Side-chain swaps in a minibinder for a bacterial cofactor biosynthesis protein

How does a small protein hold on to the edge of another protein's beta strand? The backbone there needs hydrogen-bond partners, while the surrounding side chains mix oily, polar and charged groups, each giving up water at a different cost. The target posing this problem is a bacterial dinitrogenase iron-molybdenum cofactor biosynthesis domain-containing protein, and its partner is a 77-residue minibinder. All structures and changes in binding described here are computed, not measured.

Target sequence: MKVAITSTGDSLDSAMDPRFGRCAFFALYDTETKKVEFILNTAKTAEEGAGPAAVQIVAPHQVVKIISGDFGVKIKSLLTDLKIQMIVMKQEKTIKEIIDLLNQQV

Starting binder: RIVHFSVDLGGLEYVVGMPFEELEELLNAIPSEEAIQEALVEEYLRQSPDLDRREVRRNAREMRREARRALREAQRQ

Predicted structure:
């Protein structure tokens, strides 16, 4: 399955970005292949509607889970309708640490 | 209208969304707290089938408390 994690940078050592719509990058993790791809979040600088625009960036990658620090009310409804599981991480962690937590639950 | 609530499982906070009317019926029509908790466990596993059932059950009381809090907040809107 594919999991998106909001990231402050483009490496496994990057901290998770607590913002969904305005995060710097998305880390796309494939739990089957164990591969991670980083993509730039071009919605970060949107004047309005960064959340919905960010969903449009990640949804084509067949993501079934998104991990971030906070989701807006509108975004929660949108992701629920798309059947994308939301996971909230309140603690400061790197992308690598979050992937390790995910792997422990499989 | 969808109501959202969550529980921490293994350091990750999993969010569940349920239609308001379904959550209201679950919390108010099921006669025992244990039965409510089992219904919530099944709903979490339905939305996240890769989770460990035993760990989800371990957190069922918290899930019920969070679901009730979310329903109360939704009723004020």
């Amino acid at each position: 399955m594919k999991v998106a994690i909001t990231s402050t940078g483009d490496s496994l050592d990057s901290a998770m970005d607590p913002r969904f719509g305005r995060c710097a990058f998305f880390a796309l993790y494939d739990t089957e292949t164990k591969k991670v791809e980083f993509i730039l979040n071009t919605a970060k600088t949107a004047e309005e509607g960064a959340g919905p625009a960010a969903v449009q960036i990640v949804a084509p990658h067949q993501v079934v889970k998104i991990i971030s620090g906070d989701f807006g009310v509108k975004i929660k409804s949108l992701l629920t309708d798309l059947k994308i599981q939301m996971i909230v991480m309140k603690q400061e962690k790197t992308i690598k640490e979050i992937i390790d937590l995910l792997n422990q639950q499989v | 209208r969808i109501v959202h609530f969550s529980v921490d499982l293994g350091g990750l906070e999993y969010v569940v969304g349920m239609p308001f009317e379904e959550l209201e019926e679950l919390l108010n029509a099921i006669p025992s707290e244990e039965a409510i908790q089992e219904a919530l466990v099944e709903e979490y596993l339905r939305q996240s089938p890769d989770l460990d059932r035993r760990e989800v059950r371990r957190n069922a009381r918290e899930m019920r408390r969070e679901a009730r809090r979310a329903l109360r907040e939704a009723q004020r809107q």

At the start, binder Glu13 and Val15 pair backbone to backbone with target Val88 and Met86, with a neighbouring strand and a loop adding contacts. Every swap is in the binder, and each candidate is made from and compared with the baseline, the best design so far.

In which direction, if any, do Leu12Glu and Leu51Phe move binding?

Result: Sharply downward, by prediction. Binder Leu12 normally nestles against target Ile87, Leu101 and Leu102, while Leu51 only grazes target Gln105. The candidate has no reliable bound structure. A charge facing that oily patch is the likely problem, though the two swaps are not tested separately.

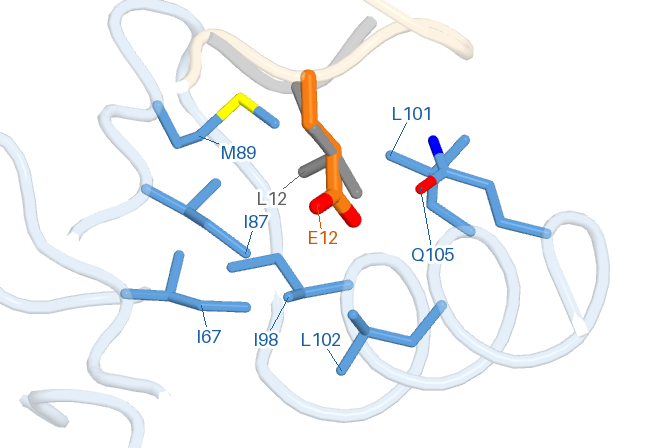
Leu12Glu, laid onto the baseline's pose near target Ile87, Leu101 and Leu102, with the old side chain gray, the new one orange and target residues blue. Only one of the repeated predictions is pictured each time, with dashes for its possible hydrogen bonds; the text goes by what most predictions agree on, which may be fewer bonds.

Is the candidate with Leu12Lys and Leu51Arg predicted to be the better binder?

Result: No, it is predicted to be far worse. Again the binder cannot be placed with confidence. Since candidates with either charge at position 12 fare badly, the patch around target Ile87 probably needs a nonpolar partner, although position 51 changes both times too.

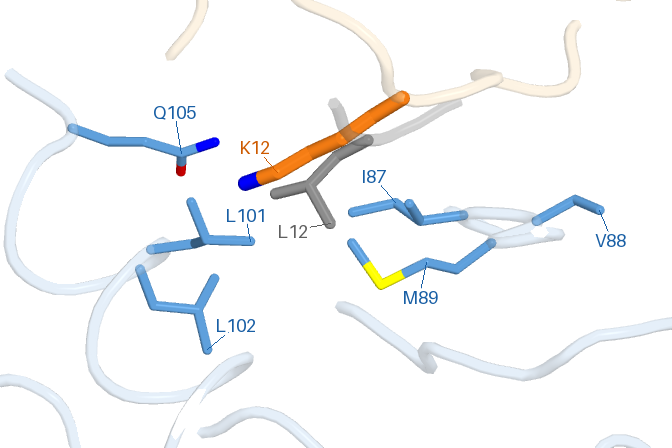
Leu12Lys beside target Ile87, Met89, Leu101 and Leu102.

If built, would a candidate with Tyr14His and Gln47His beat the baseline?

Result: Probably not; it is expected to fall short. Binder His14 still lies against target Gln85 and Ile87, as tyrosine does, and His47 stays at the fringe, brushing target Thr80 as well as Gln85. The smaller, more polar ring may cover Ile87 less well, but the contacts show no clear cause.

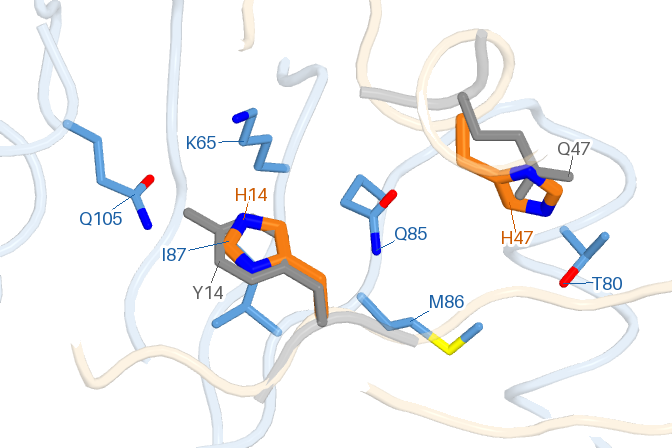
Tyr14His and Gln47His with target Thr80, Gln85 and Ile87.

Would His4Asp and Leu9Asp compromise the binder's hold?

Result: Yes, the predicted hold is much weaker. In the baseline, binder His4 rests on target Lys76 and hydrogen-bonds to its backbone and to target Thr80, while the backbone of binder Leu9 bonds to target Gln105. No dependable complex emerges for the candidate. Aspartate is short and a poor strand former, so it may both miss partners and unsettle this strand.

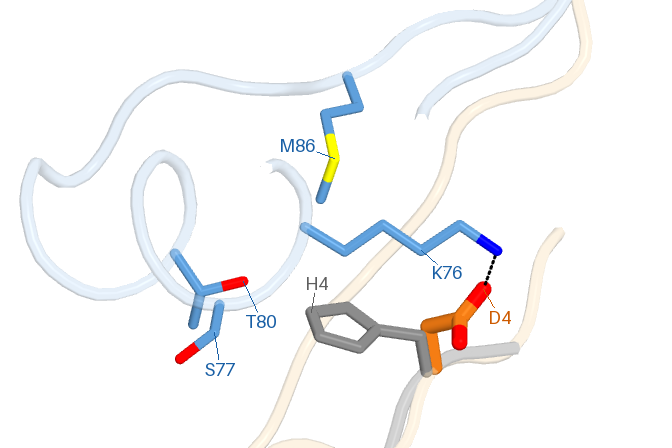
His4Asp near target Lys76 and Thr80.

Which way, if at all, does binding shift with Tyr14Gln, Gln47His and Asp50Glu?

Result: Predicted binding deteriorates greatly. Binder Gln14 keeps target Ile87 but loses Gln85, and binder Ser48 also loses its hydrogen bond to Gln85. His47 remains marginal, and Glu50 preserves the contact with target Met1 and the salt bridge to target Lys65. The damage therefore seems to centre on Gln85.

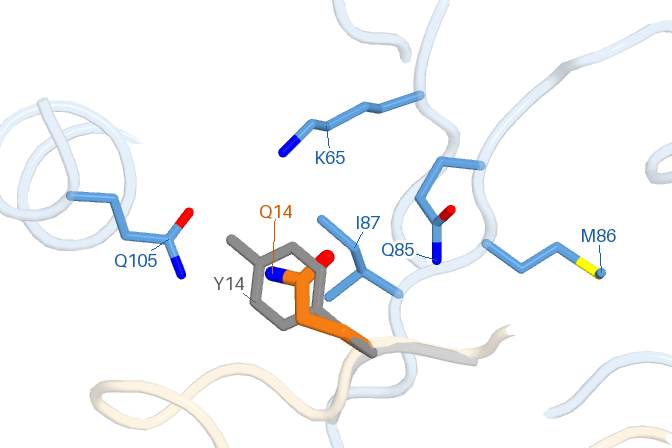
Tyr14Gln beside target Gln85 and Ile87.

Do Leu12Gly, Tyr14Phe and Ser48Ala make a better predicted binder?

Result: No, the prediction is worse. Lacking a side chain, binder Gly12 leaves target Leu101 and Leu102 and only skims Ile87. Phe14 keeps tyrosine's contacts, while Ala48 touches target Gln85 without serine's hydrogen bond. Binder Leu9 also loses its bond to target Gln105. Lost packing and lost hydrogen bonds may both contribute.

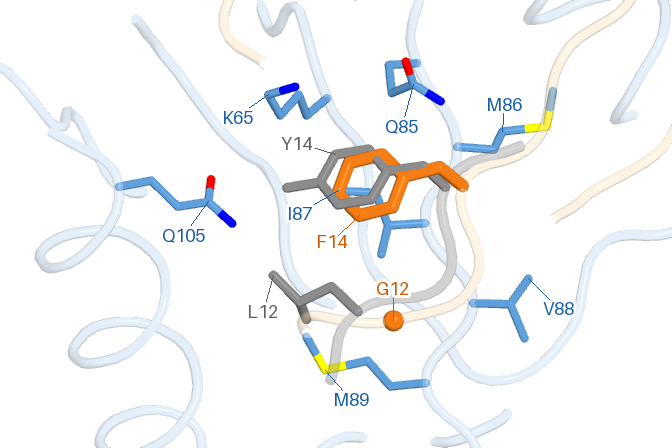
Tyr14Phe and Leu12Gly with target Gln85, Ile87, Val88 and Met89.

Would a binder built with Leu9Phe and Tyr14Asp outdo the baseline?

Result: Probably not; its modelled binding is weaker. Binder Phe9 loses the backbone bond to target Gln105, and Asp14 reaches target Ile87 but no longer Gln85. Binder Leu12 also slips off target Leu101. A new contact between binder Glu13 and target Lys90 apparently cannot compensate.

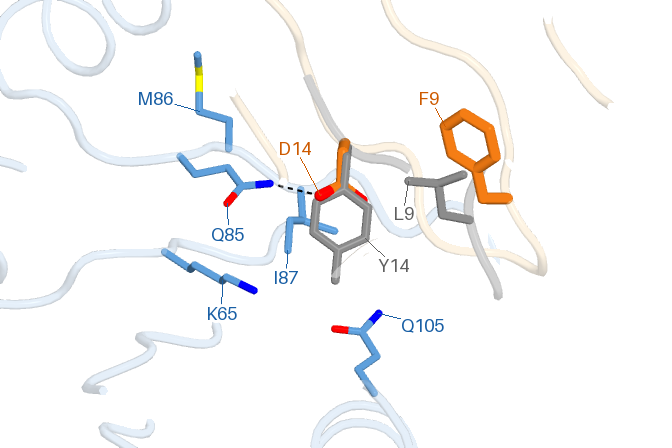
Tyr14Asp and Leu9Phe near target Gln85, Ile87 and Gln105.

Are Gly10Tyr and Leu51Tyr likely to loosen the binder's grip?

Result: Yes, a large loss is predicted. Both loop positions start with only glancing contact; now Tyr10 leans on target Gln105, and Tyr51 hydrogen-bonds to target Lys65 and Gln85. Binder Tyr44 bonds to Gln85 too. However, binder Leu9 loses its bond to Gln105, and Leu12 leaves target Leu101. The bulky rings may gain their contacts by shifting the binder out of a better fit.

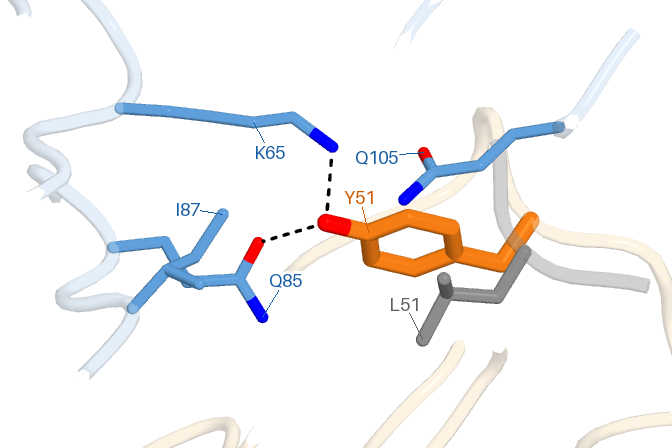
Leu51Tyr among target Lys65, Gln85 and Gln105.

What is the direction of any change in binding with His4Arg and Asp50Arg?

Result: Steeply downward in the prediction, with no trustworthy bound arrangement. Binder Asp50 ordinarily forms a salt bridge with target Lys65, and His4 sits against target Lys76. Each arginine would bring positive charge toward a lysine, so repulsion is a plausible cause at either site.

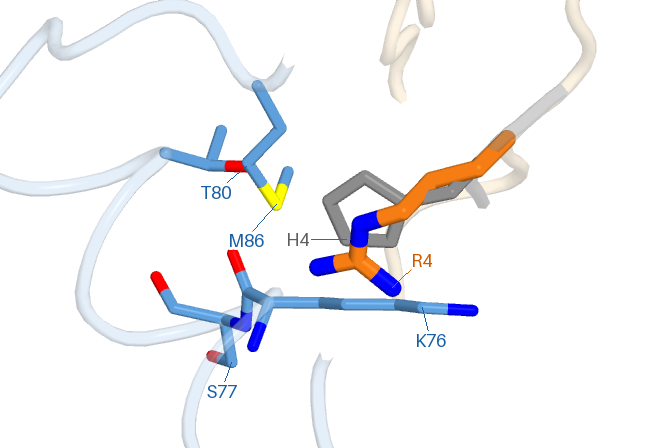
His4Arg near target Lys76, Ser77 and Thr80.

Is the candidate with Leu12Ser and Tyr14Ser predicted to bind better?

Result: No, it is predicted to bind far worse, and its position on the target is uncertain. The original leucine and tyrosine both cover target Ile87. Small, polar serines probably leave that surface open to water.

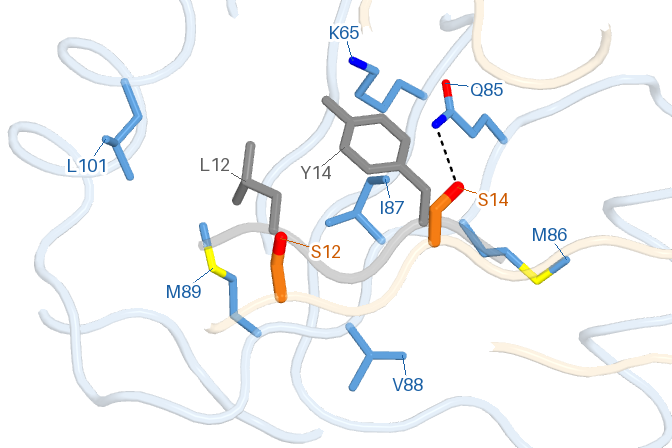
Leu12Ser and Tyr14Ser with target Gln85, Ile87 and Leu101.

Assuming it were made, would a candidate with Tyr14Thr, Val15Ser and Gly17Leu surpass the baseline?

Result: Probably not; it is expected to fall far short. No convincing complex forms in the model. All three swaps lie in the pairing strand: they remove the ring over target Gln85 and Ile87, replace the valine against target Met86, and add bulk where glycine just meets target Thr80. Any of these could disturb the pairing.

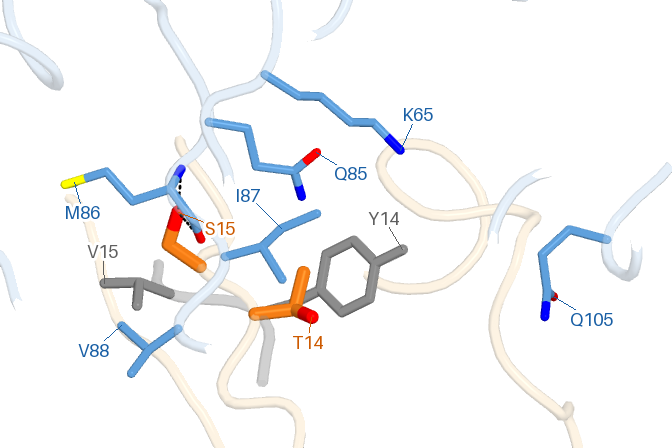
Tyr14Thr and Val15Ser along target Gln85, Met86, Ile87 and Val88.

Would Glu13Val and Asp52Ala weaken the hold on the target?

Result: Unlikely; the hold is predicted to tighten, and both swaps enter the baseline. Binder Val13 keeps glutamate's backbone pairing and packing with target Val88. Ala52 gains a backbone-to-backbone hydrogen bond with target Gln105, where aspartate has no lasting contact. Removing the charge may let the loop settle closer, and valine suits a strand, but this candidate cannot separate those effects.

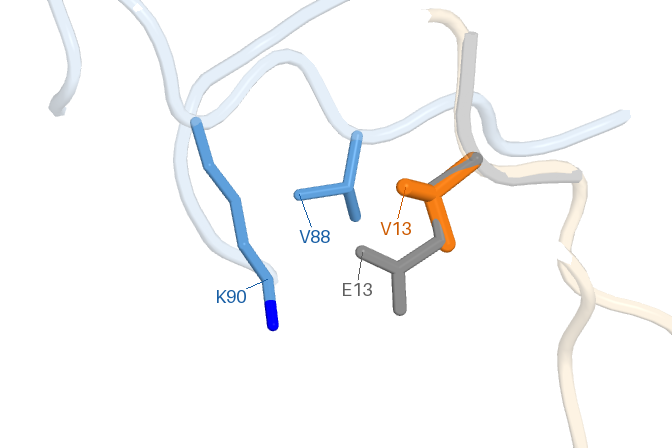
Glu13Val beside target Val88 and Lys90.

Does binding move up, down or neither with His4Tyr and Glu55Ala?

Result: Up; predicted binding improves, and both swaps are carried forward. Binder Tyr4 keeps histidine's interactions with target Lys76 and Thr80 and also reaches Met86. Ala55, in a helix, only grazes target Gln105, as glutamate does. Binder Leu51 now rests on Gln105, while Leu9 loses its bond there. The gain could come from the larger ring, the adjusted loop or both.

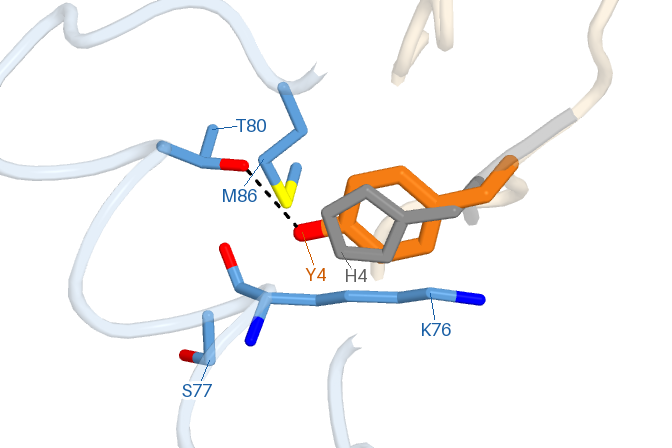
His4Tyr with target Lys76, Thr80 and Met86.

Is a candidate with Val13Glu, Val15Ile and Asp50Glu the better predicted binder?

Result: No, it is predicted to be comparable, so the baseline stays. Binder Glu13 adds a salt bridge to target Lys90, Ile15 preserves valine's contacts, and Glu50 still pairs with target Lys65. Binder Tyr14 loses touch with target Gln85. With the backbone pairing intact, small gains and losses may cancel.

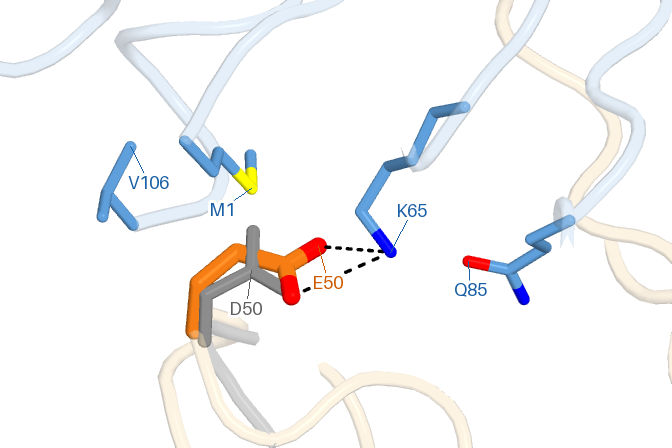
Asp50Glu near target Met1, Lys65 and Val106.

Would a candidate made with Leu12Met and Tyr14Phe beat the baseline?

Result: Probably not; its computed binding falls short. Binder Met12 meets the same oily target residues as leucine, and Phe14 keeps target Gln85 and Ile87 while adding Gln105. Binder Val13 gains contact with target Lys90, but Val15 loses its backbone hydrogen bond to Gln85. Even conservative swaps may alter how the strand sits.

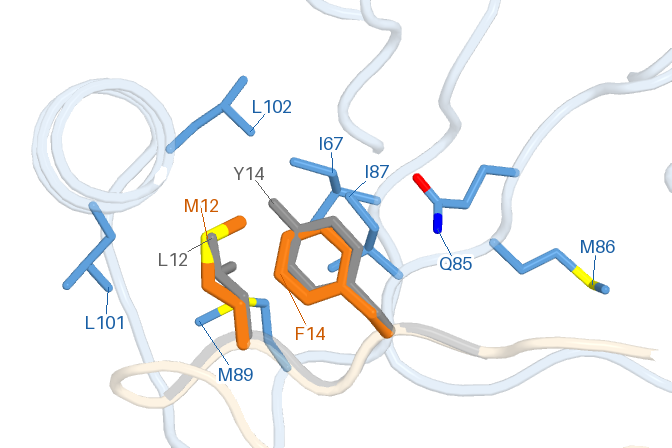
Leu12Met and Tyr14Phe with target Gln85, Ile87, Met89, Leu101 and Leu102.

Are Tyr4His and Asp50Ile likely to compromise the hold?

Result: Yes, severely, according to the prediction. Binder Ile50 touches target Met1 and Lys65 but cannot form aspartate's salt bridge. His4 keeps the bond to target Thr80 while giving up Met86 and the Lys76 backbone bond, and binder Val15 loses its bond to target Gln85. Leaving Lys65 without its countercharge is a likely cost, though it is not isolated here.

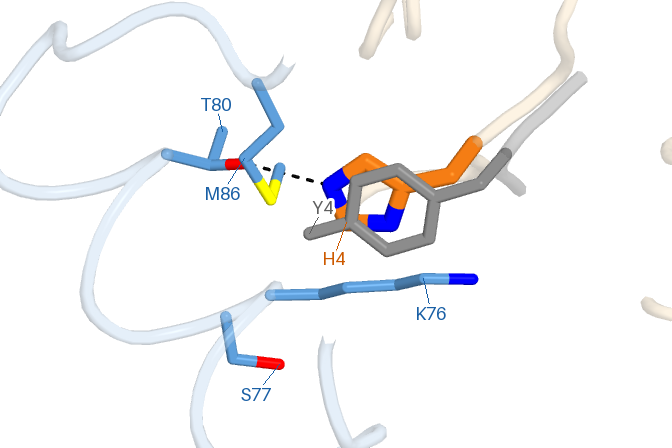
Tyr4His beside target Lys76, Thr80 and Met86.

In which direction, if any, do Val15Ser and Leu51Ala take binding?

Result: Far downward, as modelled. Binder Ser15 still pairs with and touches target Met86 but lacks the backbone bond to Gln85, and Ala51 loses leucine's contact with target Gln105. Binder Leu12 picks up target Ile67. Serine favors strands less than valine does, so the strand and loop may loosen together.

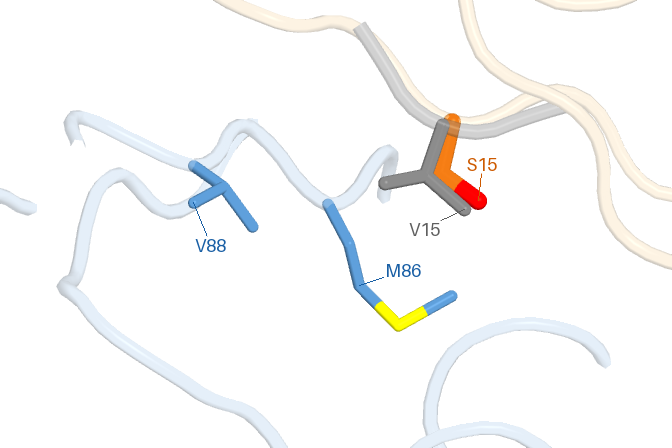
Val15Ser next to target Met86 and Val88.

Is the candidate with Tyr4His, Val13Glu and Tyr44Leu predicted to be the better binder?

Result: Yes, it is predicted better and becomes the baseline. Binder His4 again gives up target Met86 and the Lys76 backbone bond, while Glu13 keeps the pairing with target Val88. Leu44, in a helix, brushes target Gln85 where tyrosine has no stable contact, and binder Ala52 now lies against target Val106. Leu44 may help seat the nearby loop, but it arrives with two reversions and cannot be credited alone.

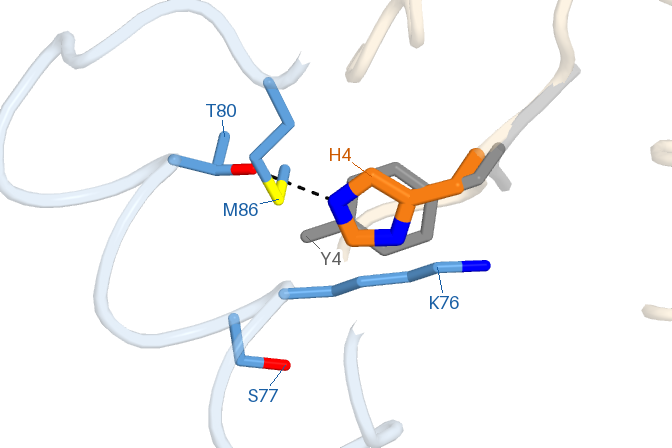
Tyr4His near target Lys76, Ser77, Thr80 and Met86.

If built with Leu12Glu, Glu13Ile and Asp50Glu, would the binder outperform the baseline?

Result: Probably not; it is predicted to fall far behind, with no reliable placement on the target. Glu50 appears in a candidate that matches its baseline, and Ile13 resembles the tolerated valine. Suspicion thus falls on Glu12, which again points a charge toward target Ile87, Leu101 and Leu102.

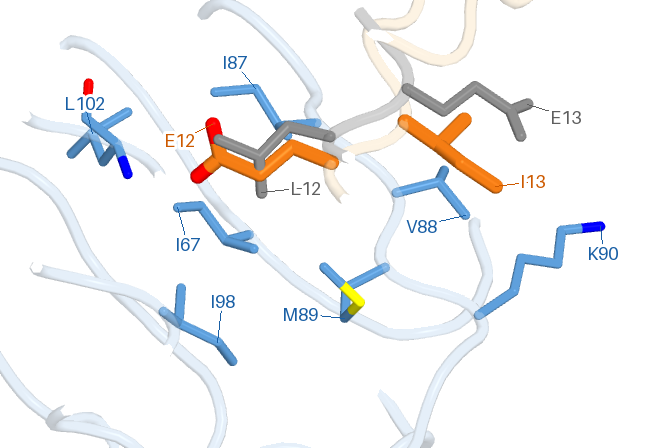
Leu12Glu and Glu13Ile, laid onto the baseline's pose near target Ile87, Val88, Lys90 and Leu102.

The best design overall is the candidate made with Tyr4His, Val13Glu and Tyr44Leu. With positions 4 and 13 restored, it differs from the start by Tyr44Leu, Asp52Ala and Glu55Ala. It is predicted to bind far better than the start, and its interface is modelled with confidence.

Final binder: RIVHFSVDLGGLEYVVGMPFEELEELLNAIPSEEAIQEALVEELLRQSPDLARRAVRRNAREMRREARRALREAQRQ

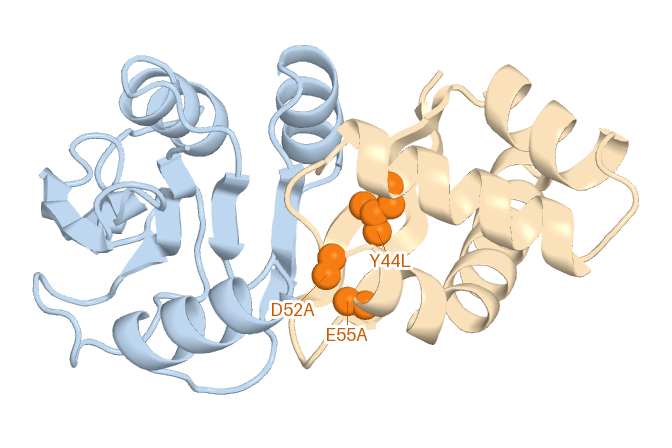
The final complex, with the target pale blue, the binder pale orange and side chains that differ from the start as orange spheres.

What does this target want from a binder? The predictions favor a strand that pairs with target Met86 and Val88 through binder positions 15 and 13. Position 15 suits a branched, nonpolar side chain such as valine or isoleucine, while 13 accepts glutamate or valine. Alongside, they favor leucine at 12 against target Ile87, Leu101 and Leu102, tyrosine at 14 across target Gln85 and Ile87, and a hydrogen-bonding ring, histidine or tyrosine, at 4 beside target Lys76 and Thr80.

In the binder's loop, the favored arrangement has Ser48 bonding to target Lys65 and Gln85, an acidic side chain at 50 facing Lys65, and Leu51 and a small, neutral Ala52 against the end of the target chain at Gln105 and Val106. Leu44 and Ala55 accompany this arrangement in the flanking helices. Because the swaps come in groups, each preference is an inference. The predictions argue against charge or lost bulk at 12, smaller polar residues at 14 and 15, aspartate or arginine at 4, losing the acid at 50, and bulky loop additions that gain contacts at the expense of existing ones.